User: The target is a protein-tyrosine phosphatase from Gammaproteobacteria: MNVHPYDSLPLSNGTTLVMTPCPGTKETTISEALATLQQAGVTTVVTMNADSELSSLGVASLGDEVADKGMRWFQFPVADDEEPEADFEAAWLEHKDALLALFNGGNVIAVHCRGGTGRTGLMSAIMMLESGYSWAEAKQQIQSIRPRALTLAPHLNYLKKQYSISE

The starting design is an 84-residue minibinder: QLLTIPAGVTVRVKFDGKYYEAITTEPSEIDLEKNTARITVRIGDEEIEVDAKLDQPARVKKGTVAVDVDGKRFIFLRKNVEVN

The predicted pose of the binder on its target:
């Protein structure tokens, strides 16, 4: 029997980040993966995949299934191994206030992409930086559970320009 | 075809590699036939106006309209854009 994998990162602001691969792609159904995440305390799911990627992965219904389980769903599309572009920025413009309110509200928030490391680490860093964590703190904590997160040049270049971090 | 954006809507503006949150301060226009845009926004206390040909064709999608003009990228939510 397979169980959807995840790693939890409790933060000093009372929120827990849960970093995880795409639900429904680790030899569990979407419903089974979401139930596992919900049992871990997750109330909000943040998806970094575009709709086309979700369809290619066989999980086009992911957002509907998150909502059906009573969880909040956000989508911030970023292409694999690339920096955030227009689709991410539009989602950010529309949804950042609601997401950051939850992030600062002591909630358990799952962030996923395909594998749960690259884009997941990027988005985790963005939420932490927006909420006042230093780059050193965000990097150290994220890499403590995803050592290969925050290592891709396009992601680091985005963070350098957007948040004035030093790498 | 002319796309118009009212004053008072939020916009993401990219220049020098960074995105800024801005708000339109006057009605803005994107002319898809002439490939031009006139956009006026405020970032903090600074007002920015562009009135020029697009650097590349406008990208009109279901949820967004993105234009590159005068070395800046403006990203509007489609719901704030009117077609005239």

How does it sit on the target?

Expert: Its strands lie against a target helix, with binder Thr64, Ile75 and Leu77 covering target Ala86, Glu89, Ala90, Leu93 and Glu94. Around them, binder Arg12, Glu21, Lys61 and Lys79 form salt bridges with target Glu89, Lys96, Asp87 and Glu94, respectively. Binder Lys18 and Tyr19 reach target Gln162. All structures and binding effects here are predicted rather than measured.

User: What does L77F do?

Expert: Binder Leu77 rests against target Ala90, Leu93 and Glu94. With phenylalanine, computed binding goes down sharply. The variant cannot be placed reliably, so its contacts are unknown, but a rigid ring may be too bulky here.

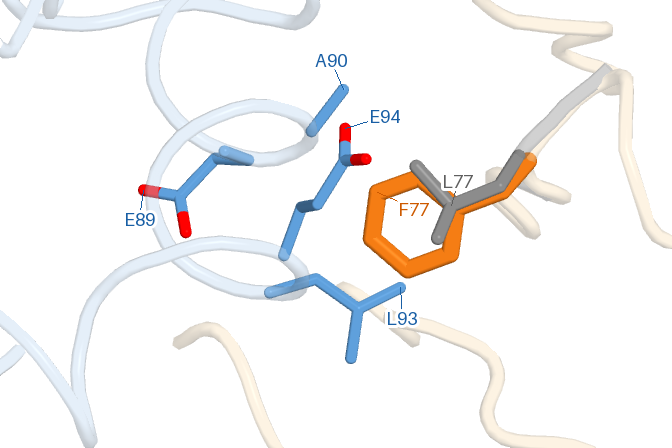
L77F overlaid on the earlier pose, with the old side chain gray, the new one orange and target Glu89, Ala90, Leu93 and Glu94 blue. Here and below, any dashes link polar atoms that lie close in one sampled model; the text follows the consensus of the predictions, so the two can differ.

User: And I75Y?

Expert: Binder Ile75 touches target Ala86, Glu89 and Ala90. Computed binding falls a long way, and no dependable pose emerges. The two alanines probably let the helix come too close to leave room for tyrosine.

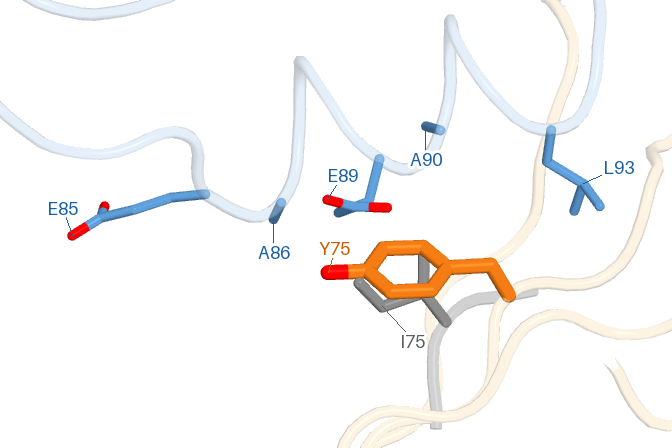
I75Y beside target Ala86, Glu89, Ala90 and Leu93.

User: What about R12W?

Expert: Binder Arg12 lies along target Glu89 and Leu93, pairing its charge with the glutamate. This mutation sends computed binding far down. The binding arrangement is uncertain, though lost charge and added bulk are both plausible causes.

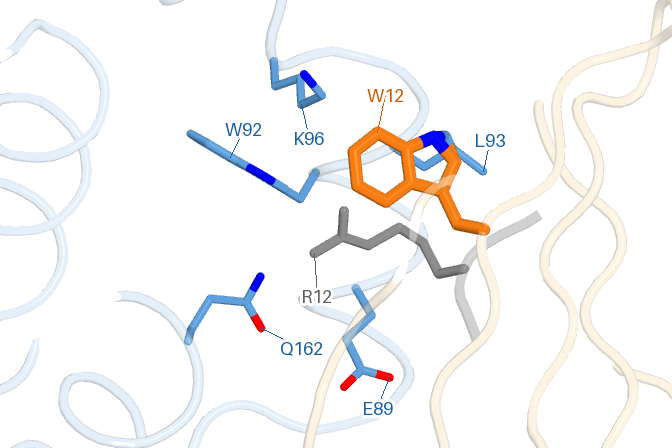
R12W with target Glu89, Trp92, Leu93 and Lys96.

User: How does Y19S fare?

Expert: Binder Tyr19 contacts target Glu89 and has a backbone hydrogen bond to target Gln162. Computed binding holds about level, so the start remains the running best. Serine keeps the backbone bond and hydrogen-bonds to Glu89, while binder Arg12 gains contact with target Trp92. The ring appears dispensable.

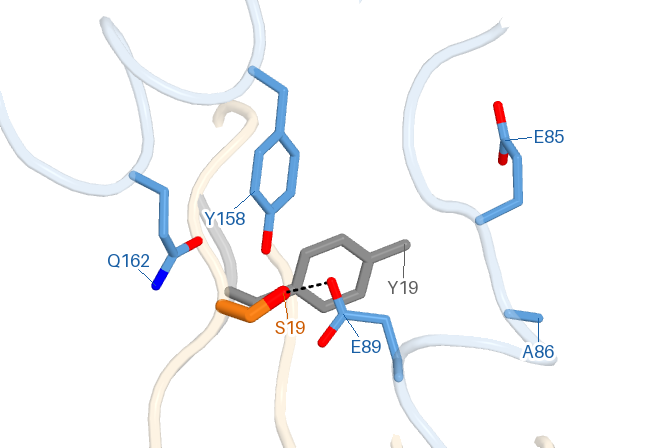
Y19S near target Glu89, Tyr158 and Gln162.

User: What happens with T64V?

Expert: Binder Thr64 sits against target Ala90. Computed binding goes up greatly, making this the running best. Valine touches both target Ala86 and Ala90, and binder Arg59 gains a salt bridge to target Glu85. Swapping a hydroxyl for a methyl likely suits the alanines, whose side chains offer no hydrogen-bond partner.

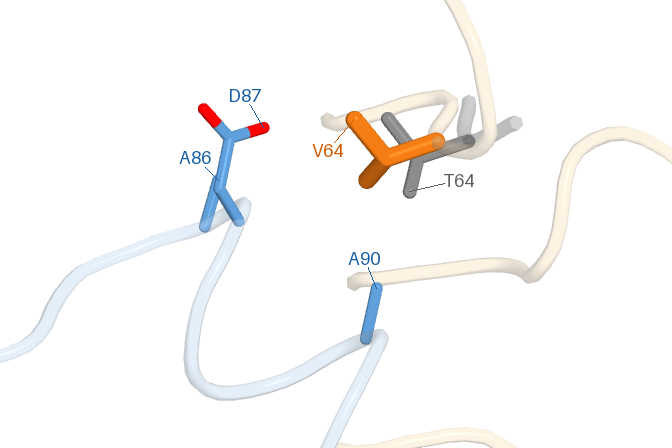
T64V with target Ala86, Asp87 and Ala90.

User: And K18H/L77M together?

Expert: Binder Lys18 touches target Gln162, while binder Leu77 covers target Ala90, Leu93 and Glu94. The pair lowers computed binding steeply and leaves no trustworthy pose. Flexible methionine might fit less well than leucine, but either mutation could be responsible.

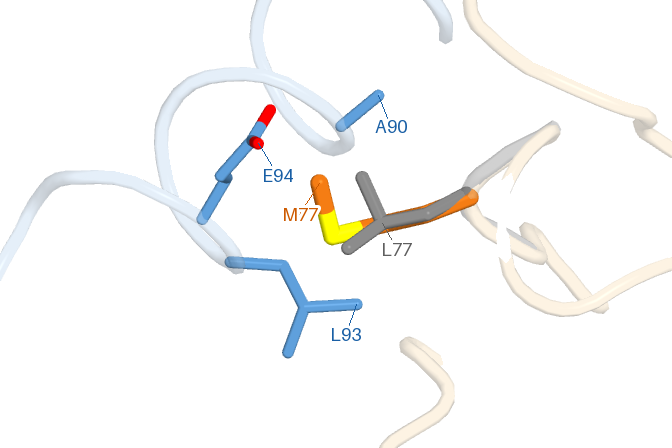
L77M overlaid on the earlier pose, with target Ala90, Leu93 and Glu94.

User: What does K62E do?

Expert: Binder Lys62 sits in a loop without lasting target contact. Computed binding goes down. Glutamate finds no partner either, so contacts do not explain this. Longer-range repulsion from the acidic target surface is one possibility.

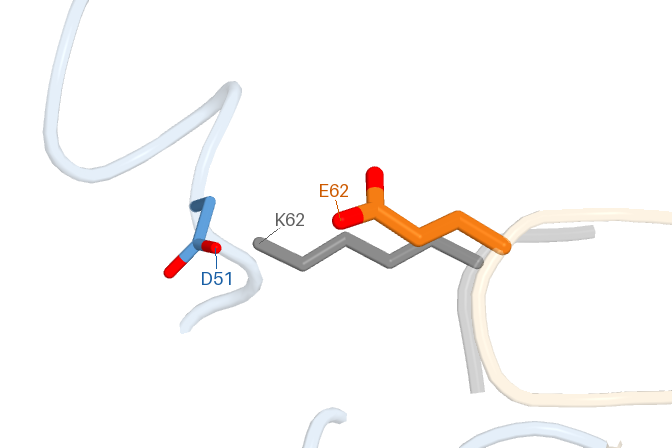
K62E and target Asp51.

User: How about R73E?

Expert: In the running best, binder Arg73 reaches from a strand to form a salt bridge with target Glu85. Computed binding goes up, and the mutation is kept. Glutamate only grazes target Ala86, and binder Arg59 also loses its bridge to Glu85. These contacts do not account for the gain.

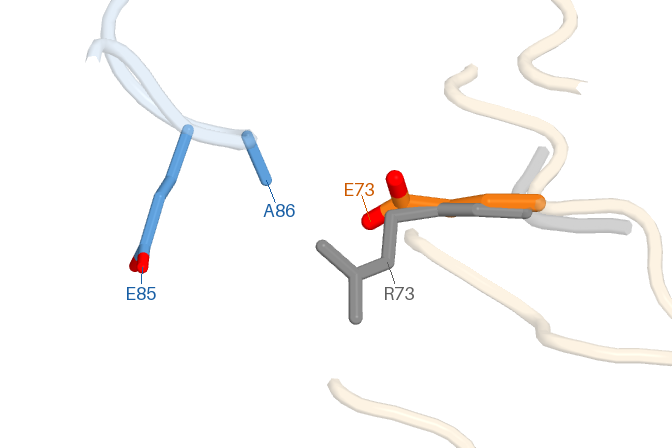
R73E beside target Glu85 and Ala86.

User: What comes of V64F?

Expert: Binder Val64 now contacts just target Ala90. Phenylalanine raises computed binding and joins the running best. Its ring spans target Ala86, Asp87 and Ala90, although binder Lys61 and Lys79 lose their salt bridges. Broader coverage of the helix seems to outweigh those charge pairs, which often contribute little when exposed to water.

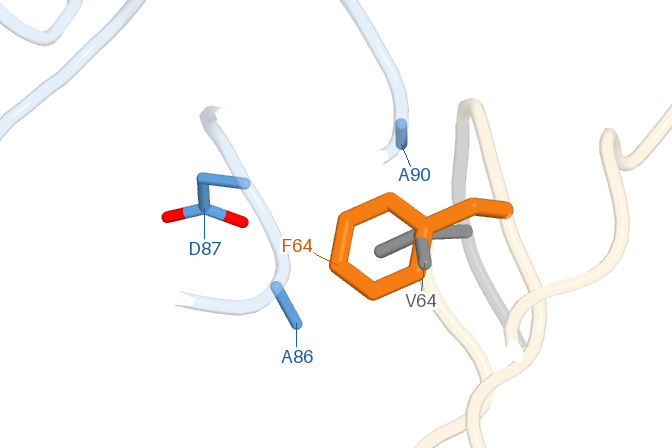
V64F with target Ala86, Asp87 and Ala90.

User: And R12K/F64I?

Expert: Binder Arg12 pairs with target Glu89 and touches target Leu93, while binder Phe64 covers target Ala86, Asp87 and Ala90. Computed binding drops. Lysine keeps both of arginine's partners, but isoleucine reaches only Ala86. Binder Lys61 and Lys79 regain their bridges, binder Glu21 meets Leu93, and binder Lys18 leaves target Gln162. Reduced coverage at position 64 is a plausible cause, though neither mutation is tested alone.

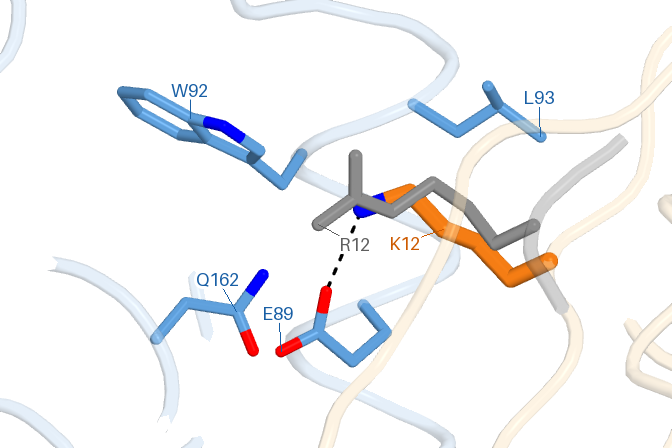
R12K with target Glu89, Trp92, Leu93 and Gln162.

User: What about L77R?

Expert: Binder Leu77 still lies on target Ala90, Leu93 and Glu94. With arginine, computed binding goes down. It retains Leu93 and Glu94 and adds a salt bridge to the latter, but loses Ala90. The charge pair apparently cannot replace a compact nonpolar fit.

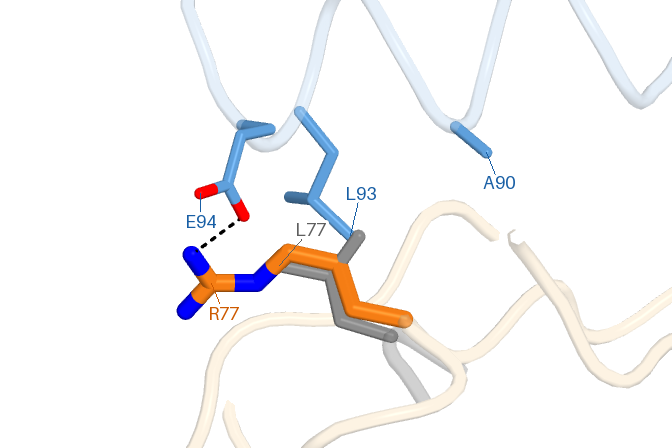
L77R beside target Ala90, Leu93 and Glu94.

User: How does V11L/F15I fare?

Expert: Binder Val11 only brushes target Leu93, and Phe15, on the same binder strand, has no persistent target contact. Computed binding goes up, so both mutations carry forward. The new residues engage the target no more than the old ones. Elsewhere, binder Arg12 and Glu21 settle against target Glu89 and Leu93, respectively, binder Lys79 regains its bridge to target Glu94, and binder Thr10 eases off Leu93. The strand may shift subtly, but neither mutation can be credited separately.

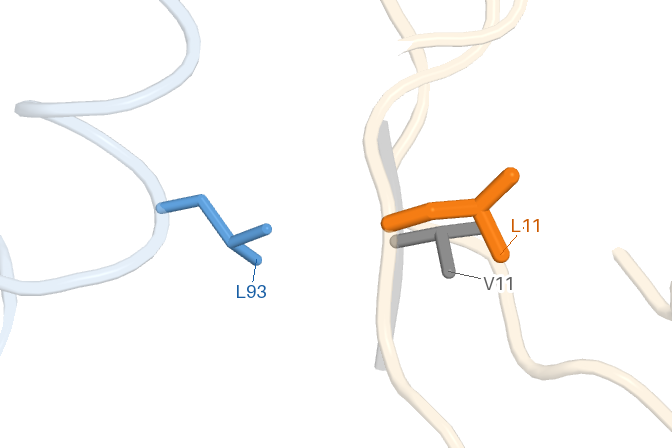
V11L and target Leu93.

User: What does E21W do?

Expert: Binder Glu21 touches target Leu93 and forms a salt bridge with target Lys96. Computed binding hardly moves, and the running best stands. Tryptophan lies against target Trp92, Leu93 and Lys96, and binder Gly17 and Lys18 engage target Lys161. However, the bridge disappears and binder Arg12, Lys18 and Tyr19 give up some earlier packing, so gains and losses may cancel.

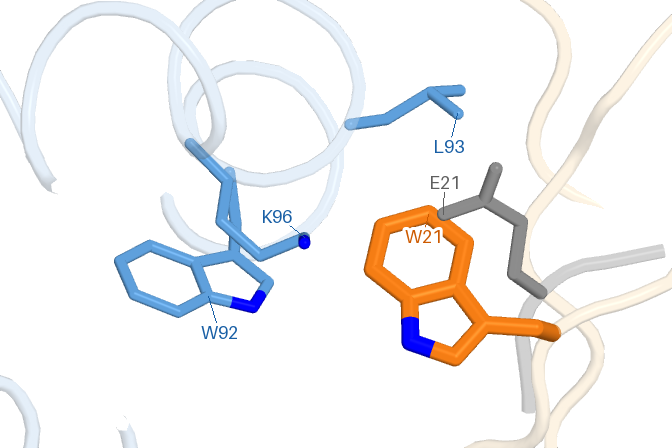
E21W with target Trp92, Leu93 and Lys96.

User: And Y19V?

Expert: Binder Tyr19 now touches target Glu89 and Tyr158, alongside its backbone bond to target Gln162. Computed binding is essentially unchanged, so tyrosine stays. Valine keeps Glu89 and the bond but loses Tyr158, and binder Lys18 slips off Gln162. As with serine, the tolerance may reflect a bond that needs no particular side chain.

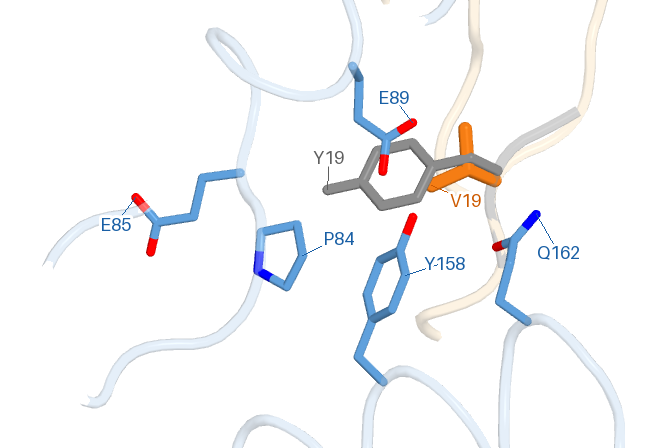
Y19V near target Glu89, Tyr158 and Gln162.

User: What happens with F64Y?

Expert: Binder Phe64 spans target Ala86, Asp87 and Ala90. Tyrosine leaves computed binding about the same and is not adopted. It covers the same residues and hydrogen-bonds to Asp87, while binder Glu21 loses target Leu93 and binder Lys79 loses its bridge. The ring probably does the useful work, with little net benefit from the hydroxyl.

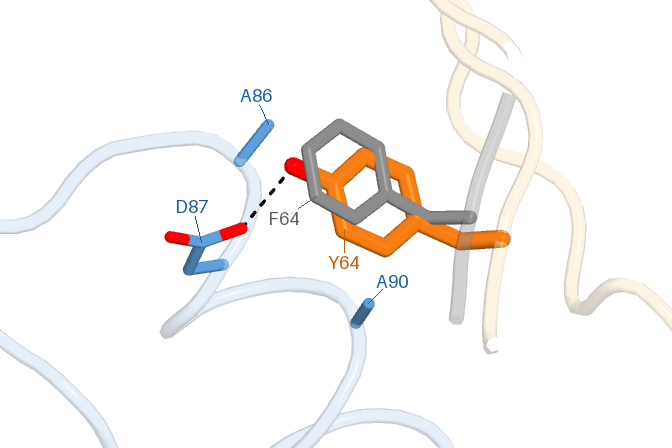
F64Y with target Ala86, Asp87 and Ala90.

User: How about L77I?

Expert: Binder Leu77 contacts target Ala90, Leu93 and Glu94. There is no clear change in computed binding, so leucine remains. Isoleucine holds Leu93 and Glu94, but neither it nor binder Phe64 reaches Ala90, while binder Tyr19 adds packing against target Gln162. Matching leucine's size and nonpolar character seems sufficient.

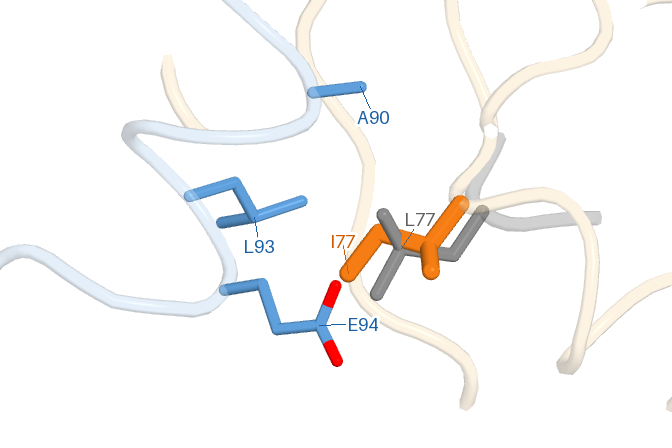
L77I beside target Ala90, Leu93 and Glu94.

User: And T10K?

Expert: Binder Thr10 makes glancing contact with target Leu93. Computed binding stays level, and the mutation is left out. Lysine also just skims Leu93, suggesting that this position is peripheral.

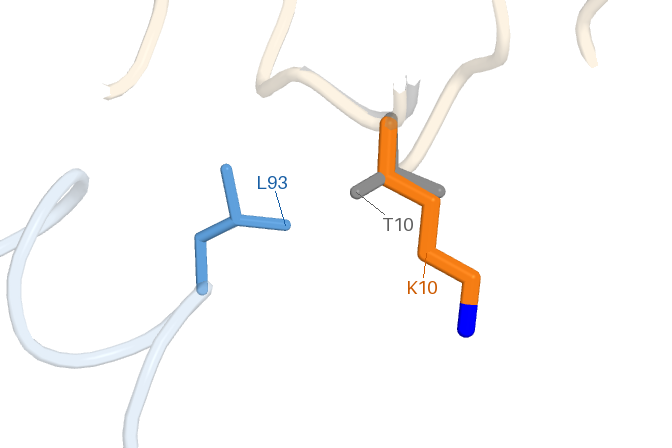
T10K and target Leu93.

User: Which design is best overall?

Expert: The variant carrying V11L/F15I/T64F/R73E has computed binding far above the start and a confidently predicted interface. Its sequence is: QLLTIPAGVTLRVKIDGKYYEAITTEPSEIDLEKNTARITVRIGDEEIEVDAKLDQPARVKKGFVAVDVDGKEFIFLRKNVEVN

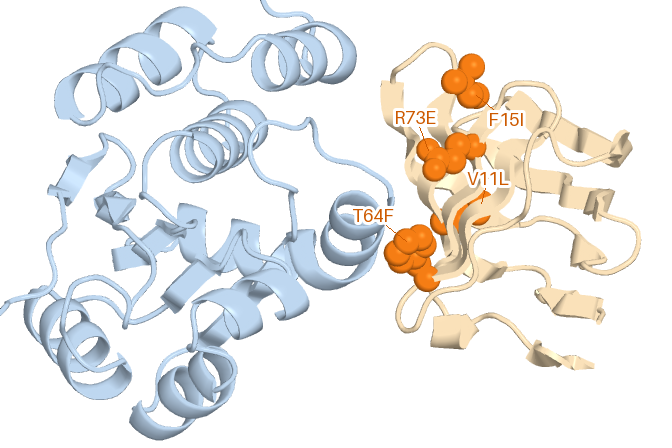
The whole final complex, with the target pale blue, the binder pale orange and side chains that differ from the start as orange spheres.

User: What does this target want from a binder?

Expert: The predictions favor nonpolar coverage of target Ala86, Ala90 and Leu93, with side chains sized to each position. Binder position 64 does best with phenylalanine or tyrosine, and valine is much preferred to threonine. Position 75 favors isoleucine over tyrosine, and position 77 favors leucine or isoleucine.

Around that core, they support keeping binder Arg12 against target Glu89, along with binder Glu73 and the Leu11/Ile15 pair, whose benefits their own contacts do not explain. Binder positions 10, 19 and 21 tolerate the replacements tried, with position 19 keeping its backbone bond to target Gln162 in each of its variants.

On the binder, the predictions argue against aromatic bulk at 12, 75 and 77, arginine at 77 and glutamate at 62. An extra salt bridge or hydrogen bond does not necessarily raise computed binding, and a close nonpolar fit to the helix appears to matter more.